# Mutations in a minibinder directed at a RimJ/RimL acetyltransferase

An arginine projecting from a loop of the target was the most distinctive residue of the site, lying against two strands of the binder. The target was a protein N-acetyltransferase of the RimJ/RimL family from Desulfoluna, and the binder was a 73-residue miniprotein.

Target sequence: MGINLIKREFFSVSGLFPDGFRTPRLAVYPFAPSDVAGMETGFDSPSVWRFSRGIDSAASAGEWLLSTLEDATQATFTVRIRETDELAGFCVLLPFGKDRVEAGGWLSSQFWRRGLGRELLDALTQHTSDGKGHCPLVADVDPENKAACCLLASAGFVARGGLWTVDPVSGRGAIAT

Starting binder sequence: SIPGYIPMRVQLLDENGRLLSTEGYEVPASFKPDDESLKQVLKELGLTDPSLYNYDARKRGDFVSFVIKRKKQ

Structure prediction before any mutation:
Amino acid sequence: MGINLIKREFFSVSGLFPDGFRTPRLAVYPFAPSDVAGMETGFDSPSVWRFSRGIDSAASAGEWLLSTLEDATQATFTVRIRETDELAGFCVLLPFGKDRVEAGGWLSSQFWRRGLGRELLDALTQHTSDGKGHCPLVADVDPENKAACCLLASAGFVARGGLWTVDPVSGRGAIAT
Amino acid sequence: SIPGYIPMRVQLLDENGRLLSTEGYEVPASFKPDDESLKQVLKELGLTDPSLYNYDARKRGDFVSFVIKRKKQ
Repeated sequence: MGINLIKREFFSVSGLFPDGFRTPRLAVYPFAPSDVAGMETGFDSPSVWRFSRGIDSAASAGEWLLSTLEDATQATFTVRIRETDELAGFCVLLPFGKDRVEAGGWLSSQFWRRGLGRELLDALTQHTSDGKGHCPLVADVDPENKAACCLLASAGFVARGGLWTVDPVSGRGAIAT
Repeated sequence: SIPGYIPMRVQLLDENGRLLSTEGYEVPASFKPDDESLKQVLKELGLTDPSLYNYDARKRGDFVSFVIKRKKQ
């Protein structure tokens, strides 16, 4: 059985937030190689990587993050606590289809359950939706990742088949398809 | 645009998690990410021995995300 693969170029999201942004507790800025320092603290738990595809450790995540600097189609950001400069996590934006932006990333387990994931997600939604390009934001989440599903639902995203979207005009989710 | 086709993103990782490539393709909208179809995609990408890779795909409406990672030696 043959699959007809037709090559397709992605649009680039690397120009989104070229200087990053800040939230009340977080500084989000373009990823740099030195930002992988310290990942062994707070990212050494297997639970951080449980739902990551192809990444199972802080070491492999570091390799993946470094390699994203060579990928012109995506944008990768470091997330730090504004007050202490502690490494909190990473955020990755990827083209999704021809006109949507997928958001993903990781938070260090020491910062879970403090509202920081929601704070980051709200800021991403606002900044992506306010852009002149109007690149709707989506998240592709394993349905077994109940924490991420709950977070997205609380932030106004609506799911269909594991794909979560938000309609920034109405404050309600949009159907991805 | 290609009627009846949907985009597929393919990410290829080495055994250490390094992202070797991100490539885009169009596949039929009827594409099902079952194991036989995924093995055929691997073959068409030049990854002719599927036993060397861990892989999975997720189909989300009009989009397929396919992640391929080389197994450790």

All structures and outcomes were computed rather than measured, so any predicted effect on binding may be mistaken.

In the starting model, that arginine, target Arg53, met the binder's third and fourth strands, near the acidic target residues Asp140 and Asp142. The binder's second strand paired with the backbone of target Ile6 and Arg8, while its first helix covered target Ile3 and Leu5. A script chose the mutations, all in the binder, and applied them to the template, meaning the best design up to that point.

## 1. E26R

Binder Glu26, in the second strand, made a backbone hydrogen bond with target Ile6 and lay against target Arg8 in a salt bridge. E26R was about equal by the score, and the template was unchanged. The arginine kept the backbone bond and the packing, which suggested that the lost salt bridge had contributed little.

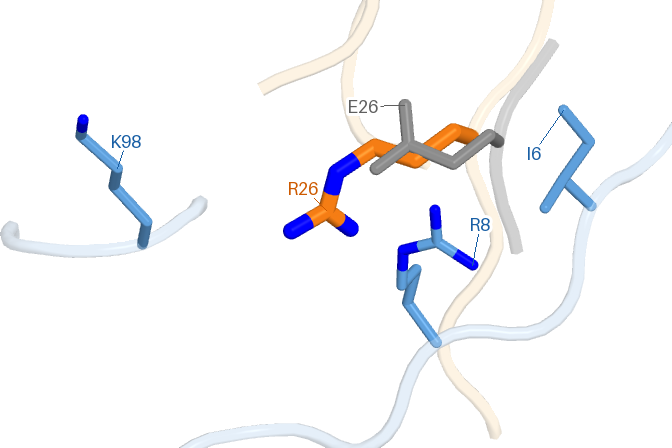
E26R is shown with the old side chain in gray, the new one in orange, and target Ile6, Arg8 and Lys98 in blue. In every panel, a dashed line is a polar contact in that particular model; the discussion ignores those that don't recur across predictions.

## 2. F31I

F31I replaced a binder loop phenylalanine that rested on target Ile3. The design was a better predicted binder and became the template. Ile31 only grazed target Ile3, but binder Met8 and Val27 now reached target Leu5, while the helix lost some contacts with target Gly2 and Ile3. The smaller side chain may have let the target's N-terminal segment settle closer to the binder's strands.

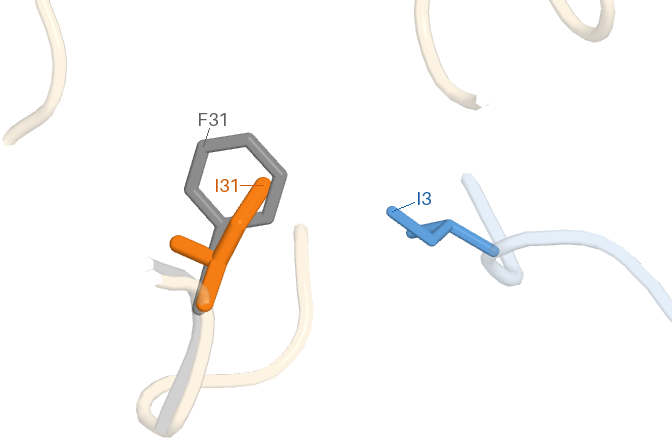
F31I is shown beside target Ile3.

## 3. E26I

In the new template, binder Glu26 paired with the backbone of target Ile6 and leaned on target Arg8. E26I was computed to be unfavorable and was dropped. Isoleucine kept both contacts and added packing against target Ile6, but binder Ile2 and Tyr5 lost theirs with that residue. Since arginine had been tolerated, the position probably suited a flexible polar side chain better than a branched hydrophobic one.

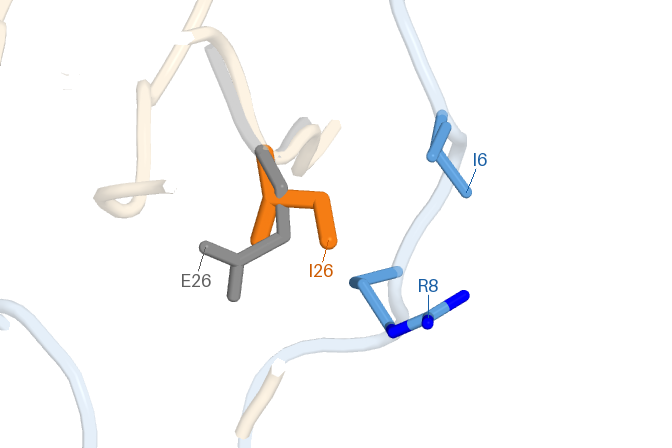
E26I is shown with target Ile6 and Arg8.

## 4. R58Q

Binder Arg58, in the third strand, formed a salt bridge with target Asp140 and lay against target Arg53 despite their like charges. R58Q gave a far poorer predicted binder and was not kept. Glutamine still touched target Arg53 but no longer engaged Asp140. Attraction to the aspartate had apparently outweighed any repulsion between the arginines.

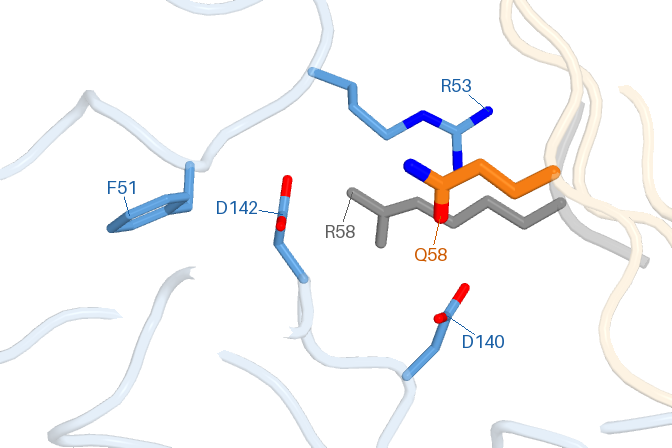
R58Q is shown among target Phe51, Arg53, Asp140 and Asp142.

## 5. L13K and V67T

L13K altered a first-strand leucine that touched target Gly54 and Trp64, and V67T a fourth-strand valine that touched target Arg53. The pair was far inferior by the score and was discarded. The binder could not be placed on the target with confidence. Making two hydrophobic contact residues polar plausibly caused this, although their effects could not be separated.

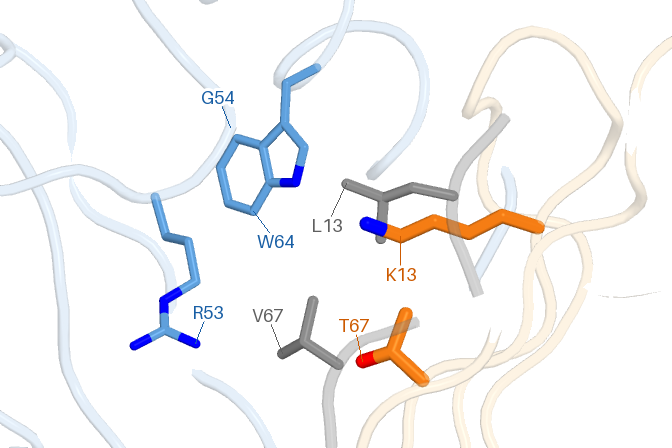
L13K and V67T are shown with target Arg53, Gly54 and Trp64.

## 6. R58W

R58W put tryptophan in place of the binder arginine that contacted target Arg53 and Asp140. It was computed to be strongly unfavorable, and the template stood. The indole packed against both residues and hydrogen-bonded to Asp140, while binder Leu13 lost contact with target Trp64. As with glutamine, the likely cost was the missing positive charge, for which a neutral hydrogen bond seemed a poor substitute.

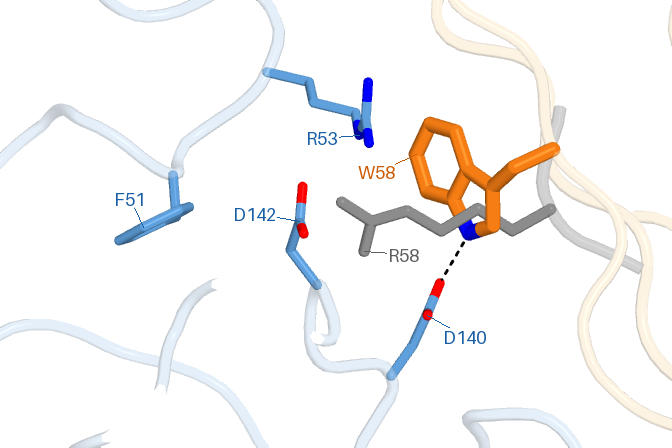
R58W is shown among target Phe51, Arg53, Asp140 and Asp142.

## 7. G17P and Y25S

G17P changed a binder loop glycine that only skimmed target Gly54, Ser60, Glu63 and Trp64. Y25S shortened a second-strand tyrosine that covered target Leu5, Ile6 and Lys7. The result, a poorer predicted binder, was set aside. Proline gained packing against target Ser60 and a backbone hydrogen bond with Trp64, whereas serine scarcely reached the tyrosine's former partners. Loss of the aromatic ring was a plausible cause but was not tested alone.

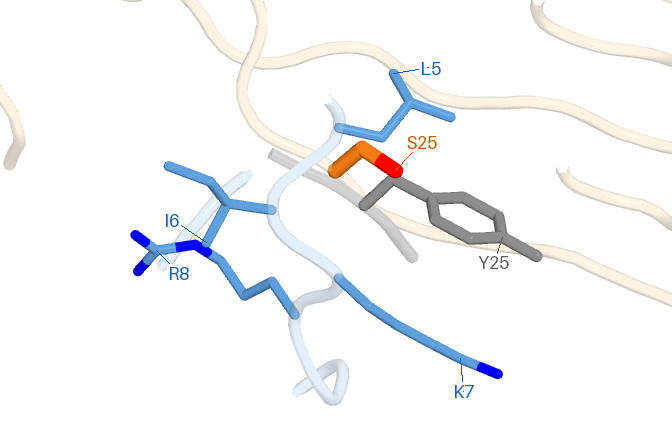
Y25S is shown along target Leu5, Ile6, Lys7 and Arg8.

## 8. L13M and P28F

Binder Leu13 sat against target Gly54 and Trp64, and binder Pro28, in the second strand, against target Ile3. With L13M and P28F together, the design was inferior by the score and was not retained. Methionine preserved the leucine's contacts, but phenylalanine found no stable partner, and binder Arg9 lost its hold on target Leu94 and Pro95. Either mutation might have shifted the sheet on the target.

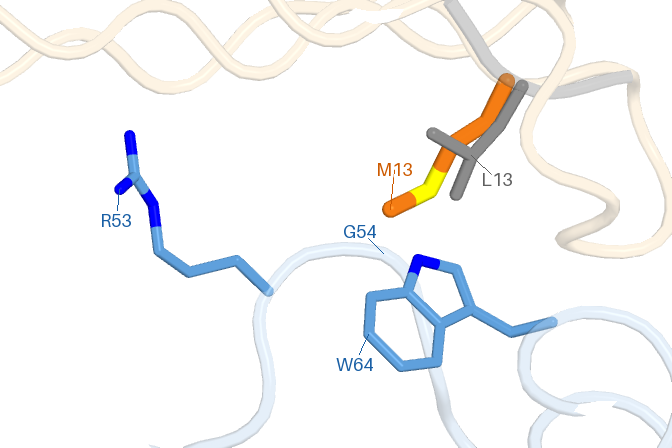
L13M is shown with target Arg53, Gly54 and Trp64.

## 9. V67I

V67I added one carbon to the fourth-strand valine that lay against target Arg53. The mutation was computed to be roughly neutral, so the template kept valine. Isoleucine made the same contact, suggesting that either branched hydrophobic side chain could serve here.

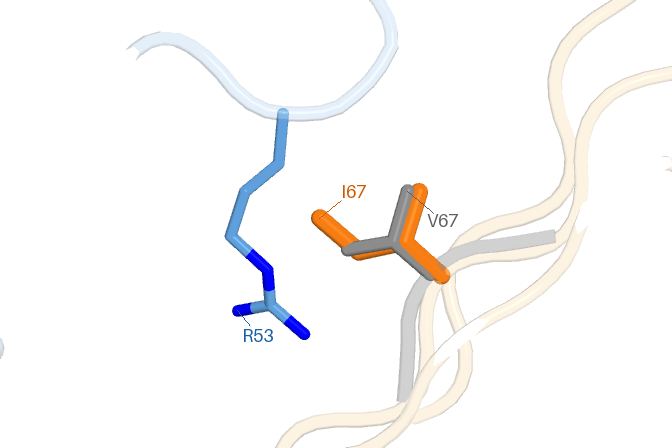
V67I is shown beside target Arg53.

## 10. R9A and R18H

Binder Arg9, in the first strand, touched target Phe10 and Leu94, hydrogen-bonded to the backbone of Pro95 and formed a salt bridge with Glu102. Binder Arg18, in a loop, touched target Ser67 and paired with Glu63. Combining R9A and R18H produced a far poorer predicted binder, which was rejected. No reliable bound arrangement emerged. Removing two salt bridges and the packing around them probably contributed, though neither mutation could be singled out.

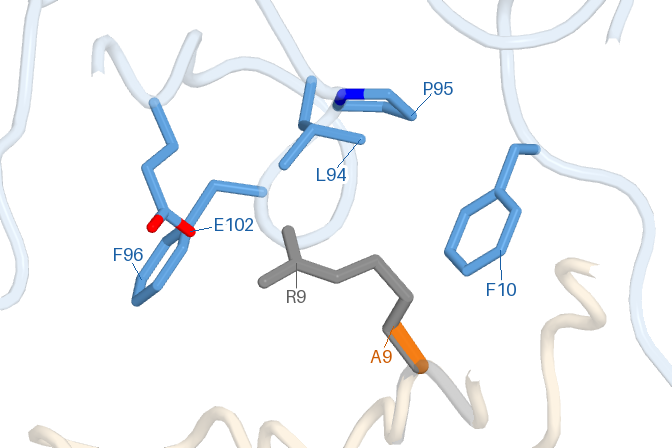
R9A, laid onto the template's pose, is shown with target Phe10, Leu94, Pro95, Phe96 and Glu102.

## 11. P28Q and R60L

P28Q replaced the binder proline next to target Ile3. R60L replaced a third-strand arginine that formed a salt bridge with target Asp140 and touched Gly162 and Leu163. By the score the design roughly matched the template, which was retained. Glutamine hydrogen-bonded to the backbone of target Gly2 and Asn4. Leucine gave up the salt bridge but extended its packing to target Phe96, so gains and losses may have cancelled.

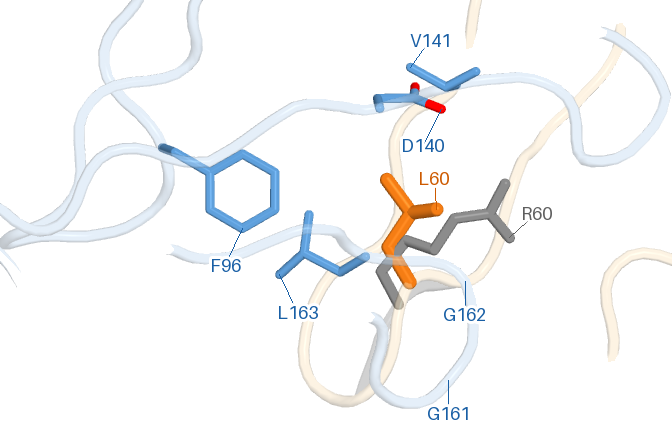
R60L is shown with target Phe96, Asp140, Gly162, Leu163 and their neighbors.

## 12. P7S and Q40D

Binder Pro7, in the first strand, touched target Gly97, and binder Gln40, in the helix, touched target Ile3. P7S with Q40D was computed to be favorable, and both mutations entered the template. Serine kept the Gly97 contact, while aspartate packed against target Gly2 and Ile3 and hydrogen-bonded to the Ile3 backbone. Binder Ile31 also closed onto target Ile3, and binder Thr22 onto target Phe10 and Thr73. The carboxylate may have anchored the target's N-terminus, or removing proline may have relaxed the strand.

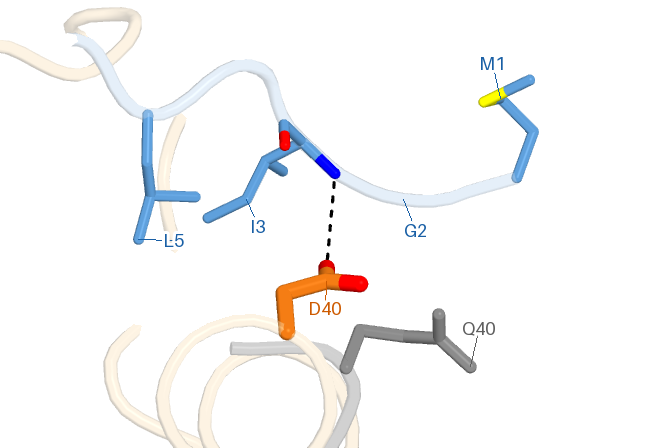
Q40D is shown with target Met1, Gly2, Ile3 and Leu5.

## 13. E44D

E44D shortened a glutamate of the binder helix that rested on target Leu5. This design was a poorer predicted binder and was dropped. Aspartate kept that contact and added a salt bridge with target Lys7, so its own contacts did not explain the result. The cost may have arisen elsewhere, as binder Met8 left target Leu5 and binder Thr22 left target Thr73.

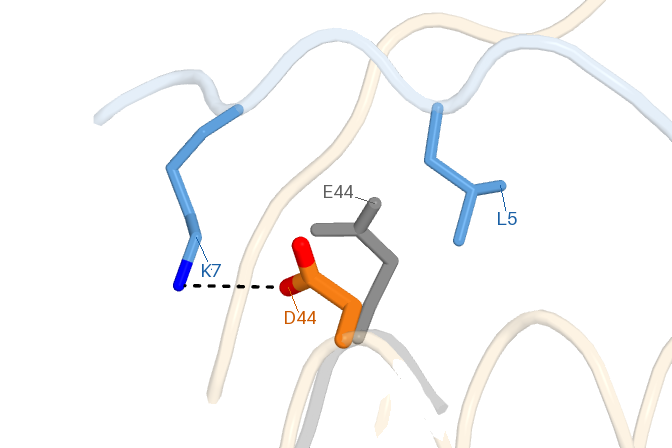
E44D is shown with target Leu5 and Lys7.

## 14. S7Y and I31F

S7Y enlarged the binder serine beside target Gly97, and I31F restored phenylalanine at the loop position touching target Ile3. The combination was inferior by the score and was not carried forward. Tyrosine reached target Lys98 as well as Gly97, and phenylalanine kept the Ile3 contact, but binder Asp56 lost its salt bridge with target Arg53. Design 2 suggested that the reversion contributed; the part played by tyrosine remained unresolved.

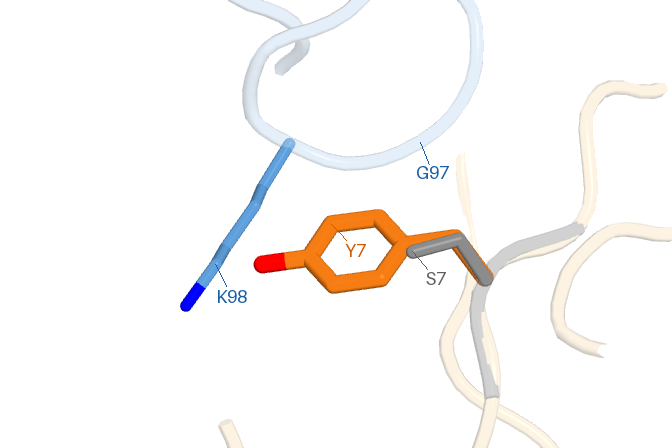
S7Y is shown with target Gly97 and Lys98.

## 15. I31R and V41Q

Binder Ile31 lay against target Ile3, while binder Val41, in the helix, only brushed target Leu5. Together, I31R and V41Q were computed to be strongly unfavorable and were discarded. Glutamine contacted target Leu5, but arginine left Ile3 and hardly reached Asn4. Binder Asp40 also lost its packing and hydrogen bond with target Ile3. The polar side chains probably disturbed the hydrophobic seat of that isoleucine.

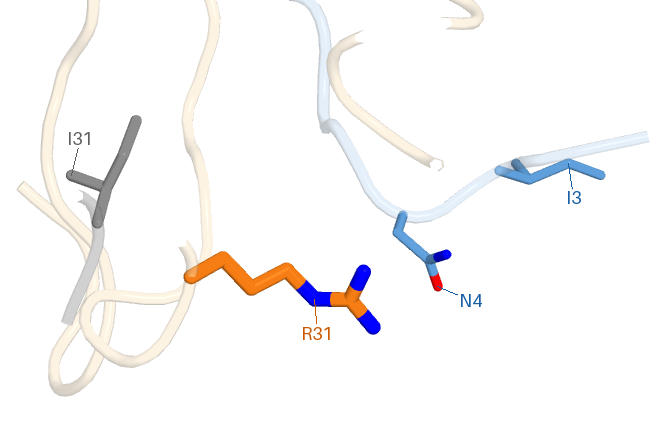
I31R is shown with target Ile3 and Asn4.

## 16. E23A and G24N

In the second strand, binder Glu23 formed a salt bridge with target Lys7, and binder Gly24 paired with the backbone of target Arg8. E23A with G24N yielded a poorer predicted binder, leaving the template in place. Asparagine kept the backbone bond and reached target Phe10, whereas alanine made no lasting contact. Either the lost charge pair or a side chain crowding the glycine's place could have been responsible.

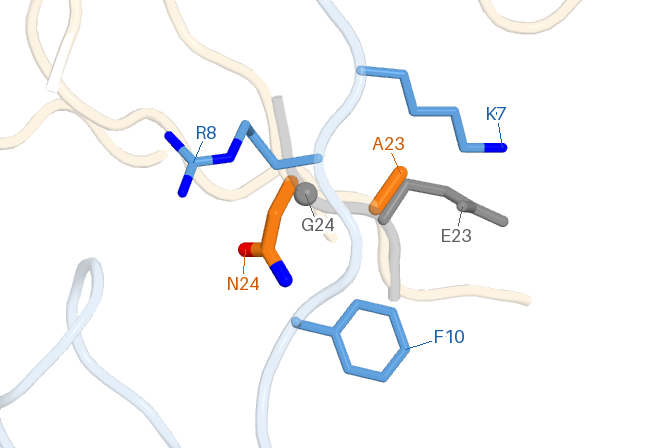
G24N and E23A are shown with target Lys7, Arg8 and Phe10.

## 17. R58W

R58W was applied to the current template, in which binder Arg58 touched target Arg53 and held Asp140 through both a salt bridge and a hydrogen bond to its backbone. The design was far inferior by the score and was rejected. Tryptophan hydrogen-bonded to target Asp140 but no longer lay against Arg53. As in design 6, binder Arg9 lost its bond to target Pro95 and binder Leu13 left target Trp64, so added bulk may have compounded the loss of charge.

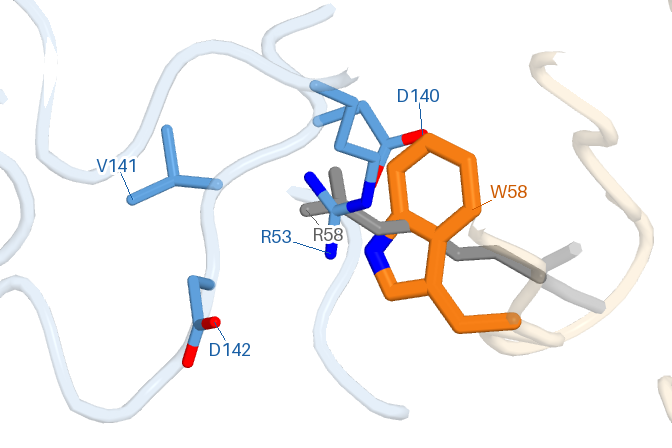
R58W is shown with target Arg53, Asp140, Val141 and Asp142.

## 18. D40N and K69L

Binder Asp40 touched target Gly2 and Ile3 and hydrogen-bonded to the Ile3 backbone. Binder Lys69, in the fourth strand, hydrogen-bonded to the backbone of target Gly54. D40N with K69L was computed to be unfavorable and was not kept. The new residues still touched target Ile3 and Gly54, respectively, but both hydrogen bonds disappeared, and either loss could have accounted for the decline.

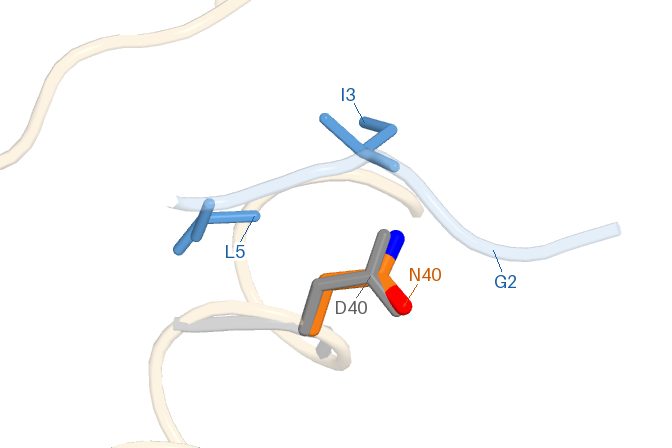
D40N is shown with target Gly2, Ile3 and Leu5.

## The resulting design

The best design overall was design 12, which carried P7S, F31I and Q40D. It was a far better predicted binder than the starting design, and its interface was modelled with confidence.

Final binder sequence: SIPGYISMRVQLLDENGRLLSTEGYEVPASIKPDDESLKDVLKELGLTDPSLYNYDARKRGDFVSFVIKRKKQ

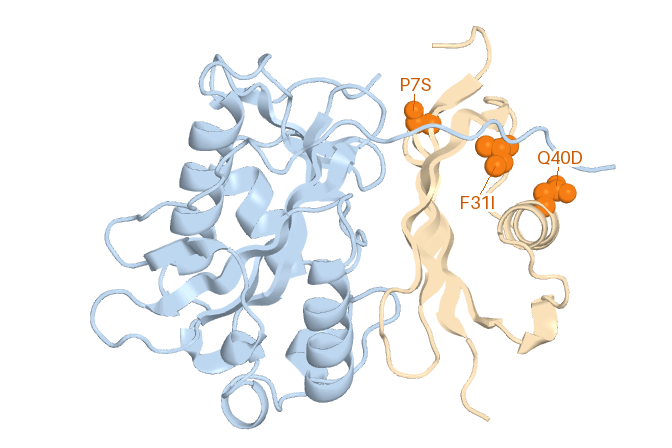
The whole final complex is shown with the target in pale blue, the binder in pale orange, and the side chains from P7S, F31I and Q40D as orange spheres.

## What the target wanted from a binder

The predictions most clearly favored arginine at binder position 58, facing target Asp140. Both neutral replacements were strongly unfavorable, even though they removed a like charge beside target Arg53. That target arginine was met by binder Asp56, Ser65 and a branched hydrophobic residue at position 67, where valine and isoleucine served about equally.

Along the target's N-terminal segment, the predictions favored backbone pairing through binder positions 24 and 26, with a long polar side chain at 26. They preferred isoleucine to phenylalanine at binder position 31, over target Ile3, and glutamate to aspartate at 44, over target Leu5.

Other preferences rested on paired mutations and were less certain. Binder Ser7 and Asp40 were favored together. The predictions also supported keeping binder Arg9, Arg18 and Glu23 opposite target Glu102, Glu63 and Lys7, respectively. They likewise supported hydrophobic binder Leu13 against target Trp64, aromatic binder Tyr25 across target Leu5 to Lys7, and binder Lys69 as a hydrogen-bond donor to target Gly54.

The changes to avoid, judged by the largest predicted losses, were removing binder Arg58, removing Arg9 and Arg18 together, and placing polar or charged side chains at the hydrophobic pairs 13 and 67 or 31 and 41.